Designing a nanobody against a bacterial SnoaL-like domain-containing protein

The target is a bacterial SnoaL-like domain-containing protein, or possibly one domain of it: MQRSLELCAVIAAWFDSVAYGDSSWVDRHVSRQAGVRLVGTDQDEGLVGEAVLAFLREEVEAMGRVVQVWLSHVEAYQEGDVGWGLAHPTLTLPNGKQFSPRWSAVFHREDGAWKLVQLHASVRIPNEELLGMAITG

The starting nanobody, numbered sequentially along its chain: QVQLQESGGGLVQAGGSLRLSCAASGYTISYRNMGWYRQAPGKEREFVAAIKRGGRTNYADSVKGRFTISRDNAKNTVYLQMNSLKPEDTAVYYCAAITNFFAIFYYWGQGTQVTVSS

Computed backbone of the complex, before any changes:
Amino acid sequence: MQRSLELCAVIAAWFDSVAYGDSSWVDRHVSRQAGVRLVGTDQDEGLVGEAVLAFLREEVEAMGRVVQVWLSHVEAYQEGDVGWGLAHPTLTLPNGKQFSPRWSAVFHREDGAWKLVQLHASVRIPNEELLGMAITG
Amino acid sequence: QVQLQESGGGLVQAGGSLRLSCAASGYTISYRNMGWYRQAPGKEREFVAAIKRGGRTNYADSVKGRFTISRDNAKNTVYLQMNSLKPEDTAVYYCAAITNFFAIFYYWGQGTQVTVSS
């Protein structure tokens, strides 16, 4: 496997799309093939197929110019037509609260472009909080 | 652009019922967690009810058994059926769409006043 600066740029452009509310990234970089999947940070948040595209378009348009996004880390690798990456965004919400999810994705090259086929986001919760020493929320 | 529009508030006598509606545009509510919150004068906004993307519902203890949250995906509308209303239910009721991808981001409606007279 090798580092992919091209895929890093695609990933960084996603977070630009979120910041500016430009959903054209979704049209260019999300696969329409069966098996496209999104796993979100909340309980029961899992989407497949066309619902992934619709959901991401709505998220980008809703967050544009409403949240601020800072990307502290981006990395990506590829092997043939498969690529994968990880990013560490920090979002500043309208109430000033900051949130720093972990973001990872798998891409497939289709028609000369990297297309998202799986997206997984998670939250940073210390194990002691998760196991019942504190309630977050 | 996301818009949530509440309706169905008003004045009602204790023991009565109201049904609140929240029509959404710019969001597909079937992909999202949706909720109702309320704020009485001089108090913090408090949780009332939520309906999760998968259909699971949660309620505040103070309303459990009296209030029912539901949705109609075809109309892109969330409802709050409020029965056995009490004066302490008097508040502005807000519909909320909760972003789930990044967690803990709310879109709020404008609110609808519910006043329960004794």
């Amino acid at each position: 496997m090798q580092r992919s600066l091209e895929l890093c740029a695609v990933i960084a452009a996603w977070f630009d799309s979120v910041a500016y509310g430009d959903s054209s990234w979704v049209d260019r970089h999300v696969s329409r093939q069966a098996g496209v999947r999104l796993v979100g940070t909340d309980q029961d948040e899992g989407l497949v197929g066309e619902a992934v595209l619709a959901f991401l378009r709505e998220e980008v348009e809703a967050m544009g110019r409403v949240v601020q996004v800072w990307l502290s880390h981006v990395e990506a690798y590829q092997e043939g037509d498969v690529g994968w990456g990880l990013a560490h965004p920090t979002l500043t919400l309208p109430n000033g609260k900051q949130f720093s999810p972990r973001w990872s994705a798998v891409f497939h090259r289709e028609d000369g472009a990297w297309k998202l086929v799986q997206l997984h986001a998670s939250v940073r919760i210390p194990n002691e909080e998760l196991l019942g020493m504190a309630i977050t929320g | 652009q996301v818009q949530l529009q509440e309706s169905g508030g008003g004045l009602v006598q204790a023991g009565g019922s109201l049904r609140l509606s929240c029509a959404a545009s710019g969001y597909t509510i079937s992909y999202r967690n949706m909720g109702w919150y309320r704020q009485a004068p001089g108090k913090e906004r408090e949780f009332v009810a939520a309906i999760k993307r998968g259909g699971r519902t949660n309620y505040a203890d103070s309303v459990k058994g009296r209030f029912t949250i539901s949705r109609d995906n075809a109309k892109n509308t969330v409802y709050l059926q409020m029965n056995s209303l009490k004066p302490e239910d008097t508040a502005v009721y807000y519909c909320a769409a909760i972003t789930n991808f990044f967690a803990i981001f709310y879109y709020w409606g404008q609110g609808t006043q519910v006043t329960v007279s004794s």

All the structures and binding outcomes described here are computed predictions, and none has been measured.

1. The first design, Gly26→Ser + Asn100→Glu + Phe101→Leu, is superior to the starting nanobody by the score and becomes the current lead. The start has no reliable placement on the target, but now Leu101, in the binder's CDR3 loop, rests against target Phe55 and Leu56. Binder Ser26 makes no lasting contact, and Glu100 sits near the similarly charged target Glu45. Leucine's hydrophobic fit is a plausible contributor, though the three effects cannot be separated.

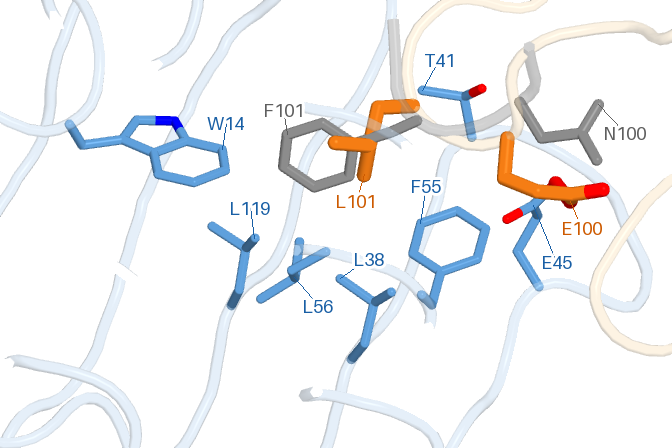
Phe101→Leu and Asn100→Glu near target Glu45, Phe55 and Leu56, with old side chains in gray, new ones in orange and target residues in blue. Here and below, any dashes link polar atoms that lie close in one sampled model; the text follows the consensus of the predictions, so the two can differ.

2. Leu101→Pro + Phe102→Lys + Tyr107→Arg is predicted to be very harmful. In the current lead, Leu101 meets target Phe55 and Leu56, Phe102 lies against target Met63, Leu91 and Phe99, and Tyr107 covers target Ala62. All these partners are nonpolar. Offering them two charges and a backbone-constraining proline probably explains why the nanobody no longer settles into a definite position.

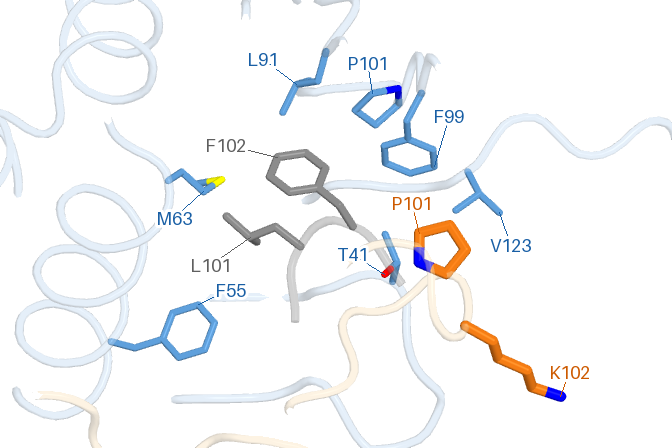
Phe102→Lys and Leu101→Pro, overlaid on the earlier design's pose, with target Phe55, Met63, Leu91 and Phe99.

3. With Tyr27→Gly + Arg53→Ala, the design is far inferior by the score. Tyr27, in CDR1, gives the current lead a hydrogen bond to target Glu59, while Arg53, in CDR2, forms a salt bridge with target Glu45 and leans on Leu47. Trimming both side chains removes groups well suited to this acidic surface, and no convincing binding mode remains.

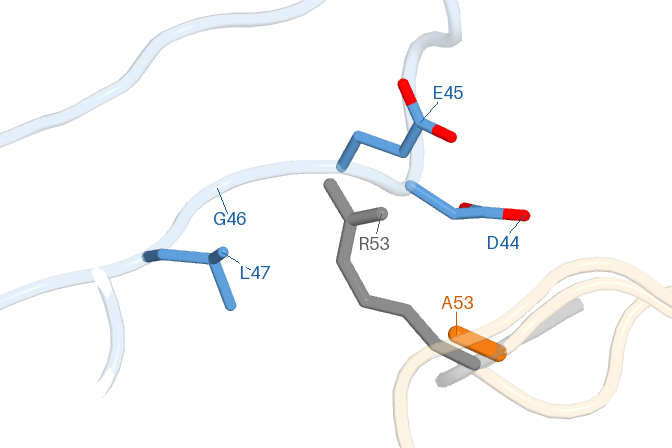
Arg53→Ala beside target Asp44, Glu45 and Leu47.

4. Tyr31→Phe + Tyr107→Trp is predicted to be helpful, and both mutations are carried forward. In CDR1, residue 31 sheds its hydroxyl, stays against target Ala54 and Phe55, and trades Ala51 for Glu58. In CDR3, the broader tryptophan ring keeps target Ala62 and adds Val66. Binder Leu101 and Phe105 also pick up target Trp14 and Met63, respectively, suggesting a benefit from wider hydrophobic coverage.

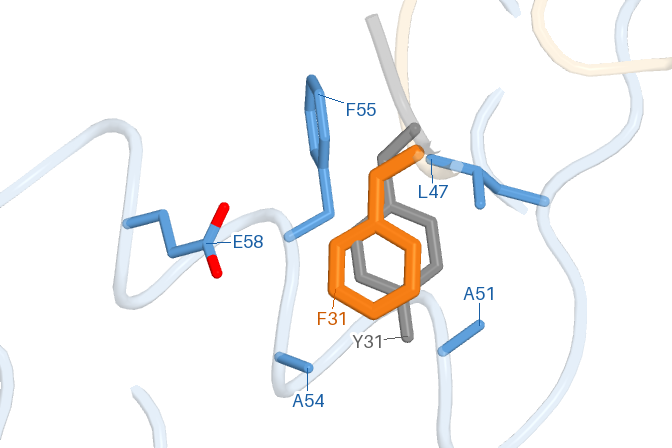
Tyr31→Phe among target Ala51, Ala54, Phe55 and Glu58.

5. The score rates Arg53→Gly + Phe105→Trp inferior to the current lead. Glycine gives up the salt bridge to target Glu45 and the contact with Leu47. In CDR3, Trp105 retains target Met63 and Leu93 but exchanges Phe99 for Val67 and Pro94. Although binder Trp107 gains target Met63, binder Phe31 loses target Ala54, Phe55 and Glu58, so the nanobody may be sitting differently.

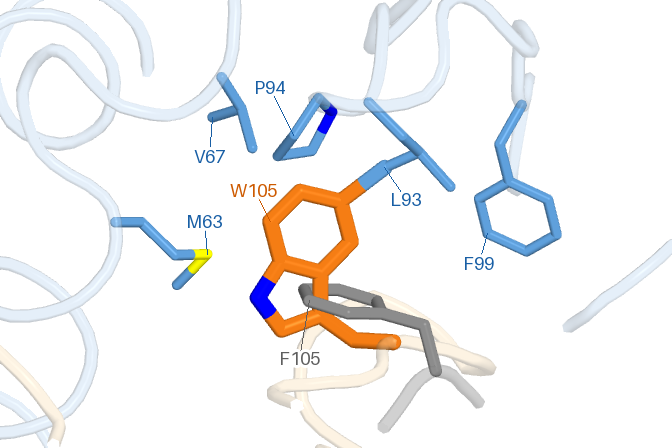
Phe105→Trp with target Met63, Val67, Leu93, Pro94 and Phe99.

6. Two CDR3 mutations, Thr99→Arg + Phe105→Leu, are together predicted to be strongly harmful. In the current lead, Thr99 hydrogen-bonds to target Glu59 and Phe105 lies across target Met63, Leu93 and Phe99. The variant cannot be placed reliably. Arginine may be too long for this spot despite its complementary charge, and leucine may cover the nonpolar patch less well than a ring.

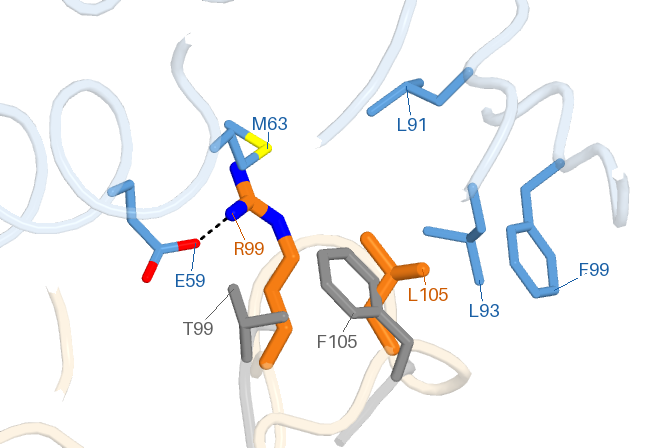
Thr99→Arg and Phe105→Leu near target Glu59, Met63, Leu93 and Phe99.

7. Arg32→Tyr + Leu101→Phe + Phe102→Leu comes out far inferior by the score, with no dependable bound structure. Tyrosine cannot replace the salt bridges from CDR1's Arg32 to target Glu58 and Glu59. The other mutations swap two side chains at a hydrophobic site, where Phe102 reaches target Trp14, Phe15, Val18, Met63, Leu91, Pro101 and Trp103. Shape may matter there, but the lost charge could also be responsible.

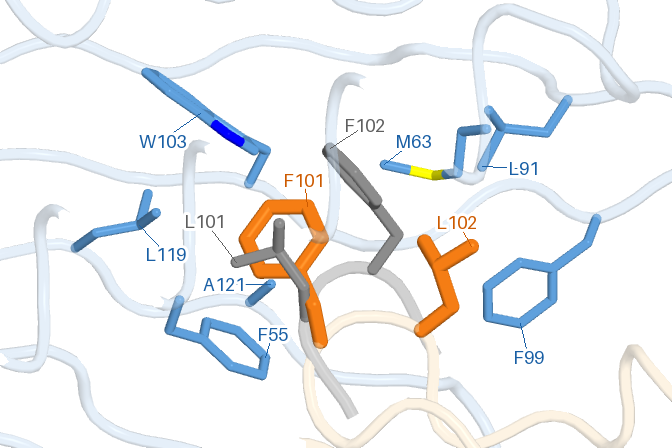
Leu101→Phe and Phe102→Leu among target Phe55, Met63, Leu91 and Trp103.

8. The combination Tyr27→Asp + Arg56→Pro + Phe105→Ile is predicted to be very harmful. Aspartate brings a negative charge to where Tyr27 rests on target Glu58 and Glu59, which probably repel it. Proline removes CDR2's salt bridge to target Asp44, and isoleucine replaces the ring lying on target Met63, Leu93 and Phe99. The nanobody's position becomes uncertain.

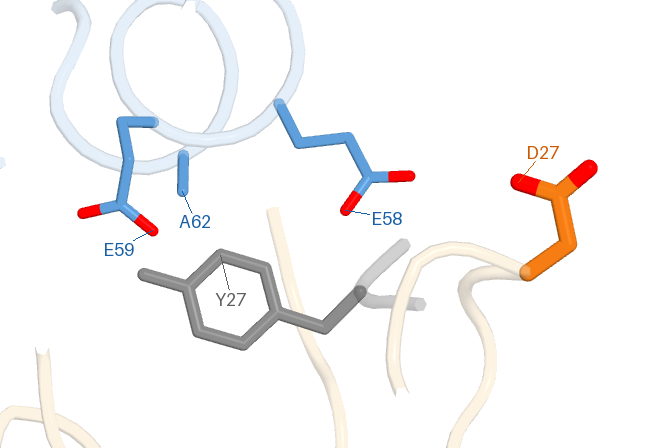
Tyr27→Asp, overlaid on the earlier design's pose, beside target Glu58, Glu59 and Ala62.

9. By the score, Ser26→Glu + Phe102→Arg + Ile104→Asp is far inferior, and no clear complex emerges. In the current lead, Ser26 only grazes target Glu58, and Ile104 brushes target Thr41 and Phe99. Phe102, by contrast, is surrounded by nonpolar target side chains. Burying a charge there is likely costly, although two new acids near an acidic target could also hurt.

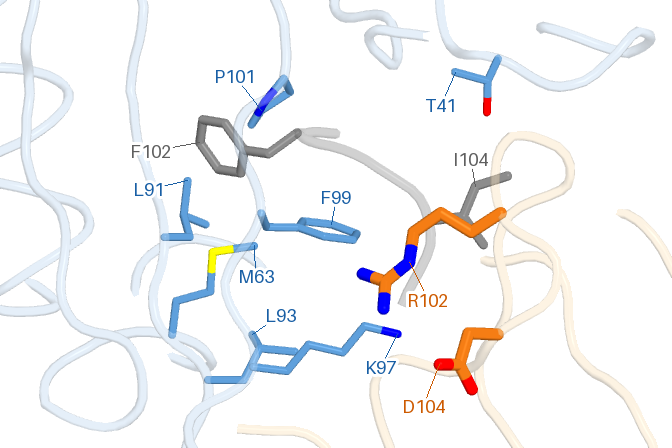
Phe102→Arg and Ile104→Asp, overlaid on the earlier design's pose, with target Thr41, Met63, Leu91 and Phe99.

10. Glu100→Asp + Ile104→Val is predicted to be helpful and becomes the current lead. Where Glu100 sat near the like charges of target Asp42 and Glu45, the shorter Asp100 tucks against target Gly40 and Thr41 and hydrogen-bonds to the backbone of Thr41 and Asp42. Val104 only skims target Thr41. Binder Phe31 gains target Ala51, while Arg53 loses its salt bridge to target Glu45. The closer fit to the target loop may outweigh that loss.

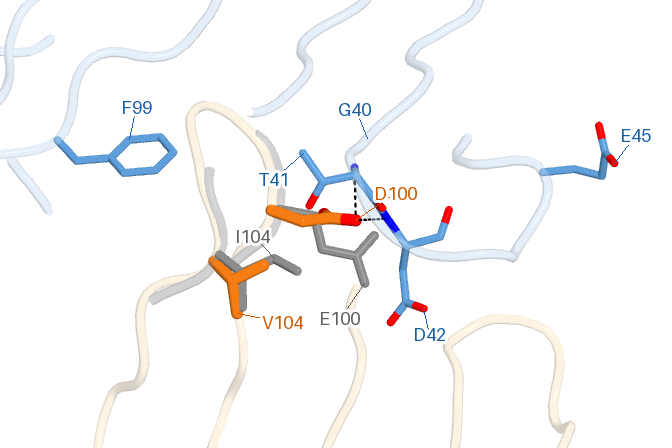
Glu100→Asp and Ile104→Val beside target Gly40, Thr41, Asp42 and Glu45.

11. Phe31→Leu + Asn33→Asp + Val104→Ser is superior by the score, and all three are kept. The contacts do not explain why. Leu31 holds target Ala51, Ala54 and Phe55 but drops Leu47 and Glu58, and Ser104 remains marginal at target Thr41. In CDR1, Asp33 replaces a hydrogen bond to target Asp42 with a nearby like charge. Binder Asp100 and Leu101 also lose some contacts.

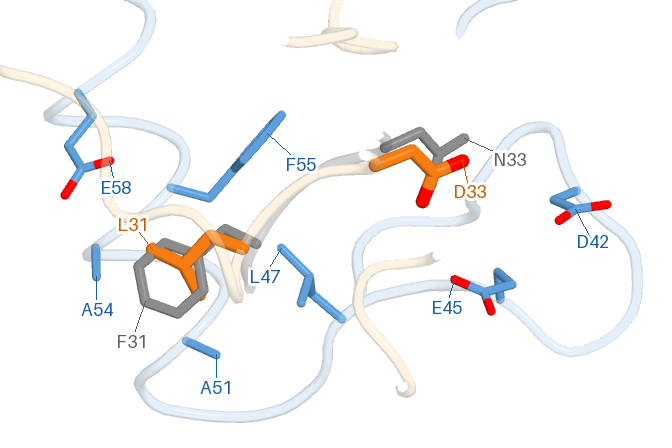
Phe31→Leu and Asn33→Asp with target Asp42, Ala51, Ala54 and Phe55.

12. Next, Arg56→Ser + Ala103→Gly + Tyr106→Pro is predicted to be helpful and takes over as the current lead. Ser56 gives up the salt bridge to target Asp44, but binder Arg53 picks it up. Gly103 leaves target Phe99 and lightly touches Thr41 and Val123, while residue 106 has no steady contact before or after. Glycine and proline may reshape CDR3, since Asp100 now meets target Gly40 and pairs backbone to backbone with Thr41.

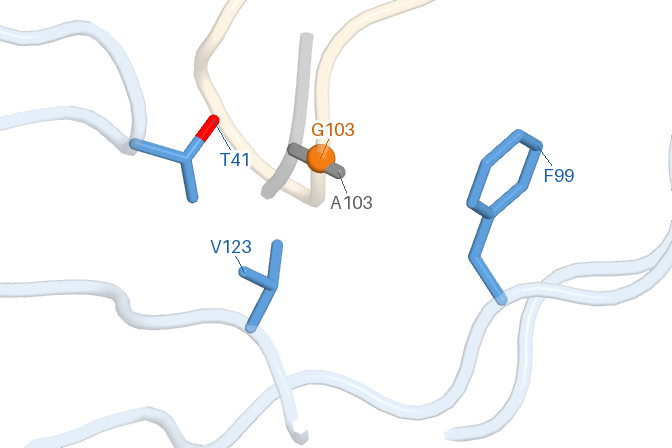
Ala103→Gly near target Thr41, Phe99 and Val123.

13. Tyr27→Phe + Arg32→Tyr + Leu101→Ser proves far inferior by the score. Phe27 loses the hydrogen bond to target Glu59 and touches only Glu58. Tyr32 keeps target Phe55 and hydrogen-bonds to Glu59, but the salt bridges are gone. Ser101 also bonds to target Glu59 while abandoning Trp14, Phe55 and Leu56. Binder Arg53 and Asp100 lose contacts too. The new hydrogen bonds, including one from Ser104 to target Thr41, apparently cannot replace the lost packing and charge pairing.

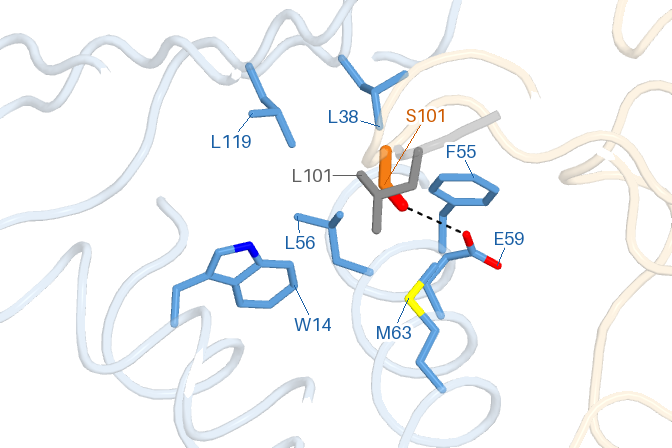
Leu101→Ser among target Trp14, Phe55, Leu56 and Glu59.

14. The CDR1 pair Thr28→Tyr + Asp33→Leu is predicted to be severely harmful and leaves no trustworthy placement. In the current lead, Thr28 hydrogen-bonds to target Glu58 through both backbone and side chain, an arrangement that bulky tyrosine may disrupt. Leu33 removes a like charge near target Asp42, but a greasy side chain may be a poor match for that polar spot.

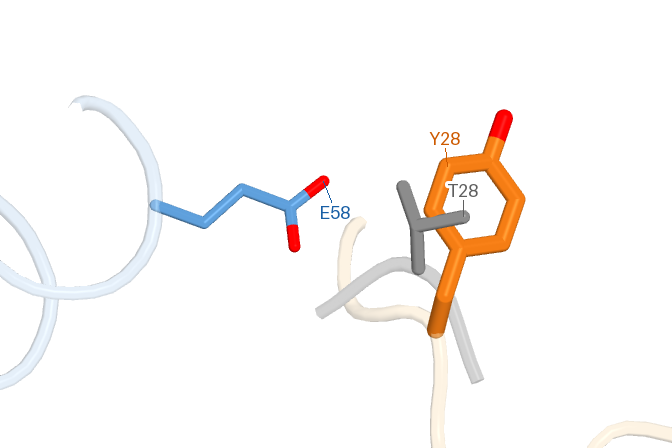
Thr28→Tyr beside target Glu58.

15. Phe102→Tyr + Ser104→His is inferior by the score. Tyr102 keeps target Val18, Met63, Leu91 and Pro101 but loses Trp14 and Phe15, perhaps because its hydroxyl suits the nonpolar site poorly. Binder Leu101 slips off target Trp14 and Leu56, and Asp100 loses its hydrogen bond to target Asp42. New packing by His104 on target Thr41, and by binder Gln1 on target Val66, does not appear to compensate.

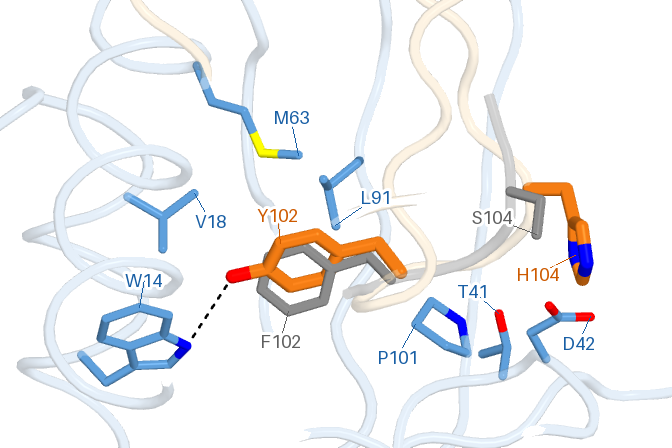
Phe102→Tyr and Ser104→His with target Trp14, Val18, Thr41, Met63 and Leu91.

The best overall is design 12, which is far superior to the start by the score and has a confidently predicted interface. It carries Gly26→Ser + Tyr31→Leu + Asn33→Asp + Arg56→Ser + Asn100→Asp + Phe101→Leu + Ala103→Gly + Ile104→Ser + Tyr106→Pro + Tyr107→Trp.

Its sequence: QVQLQESGGGLVQAGGSLRLSCAASSYTISLRDMGWYRQAPGKEREFVAAIKRGGSTNYADSVKGRFTISRDNAKNTVYLQMNSLKPEDTAVYYCAAITDLFGSFPWWGQGTQVTVSS

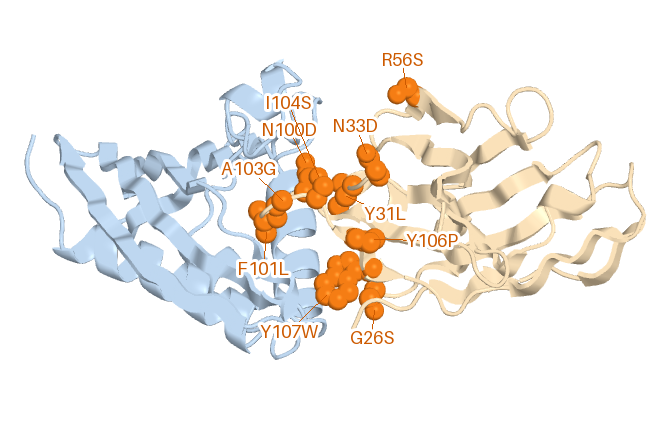
The whole final complex, with the target in pale blue, the binder in pale orange and side chains that differ from the start as orange spheres.

Against this target, the predictions favor a hydrophobic CDR3. Binder Leu101 meets target Trp14, Phe55 and Leu56, while binder Phe102 nestles among target Trp14, Phe15, Val18, Met63 and Leu91. Phenylalanine at 105 and tryptophan at 107 extend that coverage around target Met63.

They also favor polar partners for the target's acids. Binder Tyr27, Thr28, Arg32 and Thr99 engage target Glu58 and Glu59, with nonpolar Leu31 nearby on target Phe55. Binder Lys52 and Arg53 pair with target Asp42 and Asp44, and a short aspartate at 100 fits the target backbone around Thr41. Small residues are accepted at binder positions 103 and 104.

The predictions argue against polar or charged replacements at binder positions 101 and 102, extra bulk at 28 or 99, and giving up Tyr27, Arg32, Arg53 or Phe105. Because every design changes several residues at once, these preferences are inferred from combinations and are not established for any single mutation.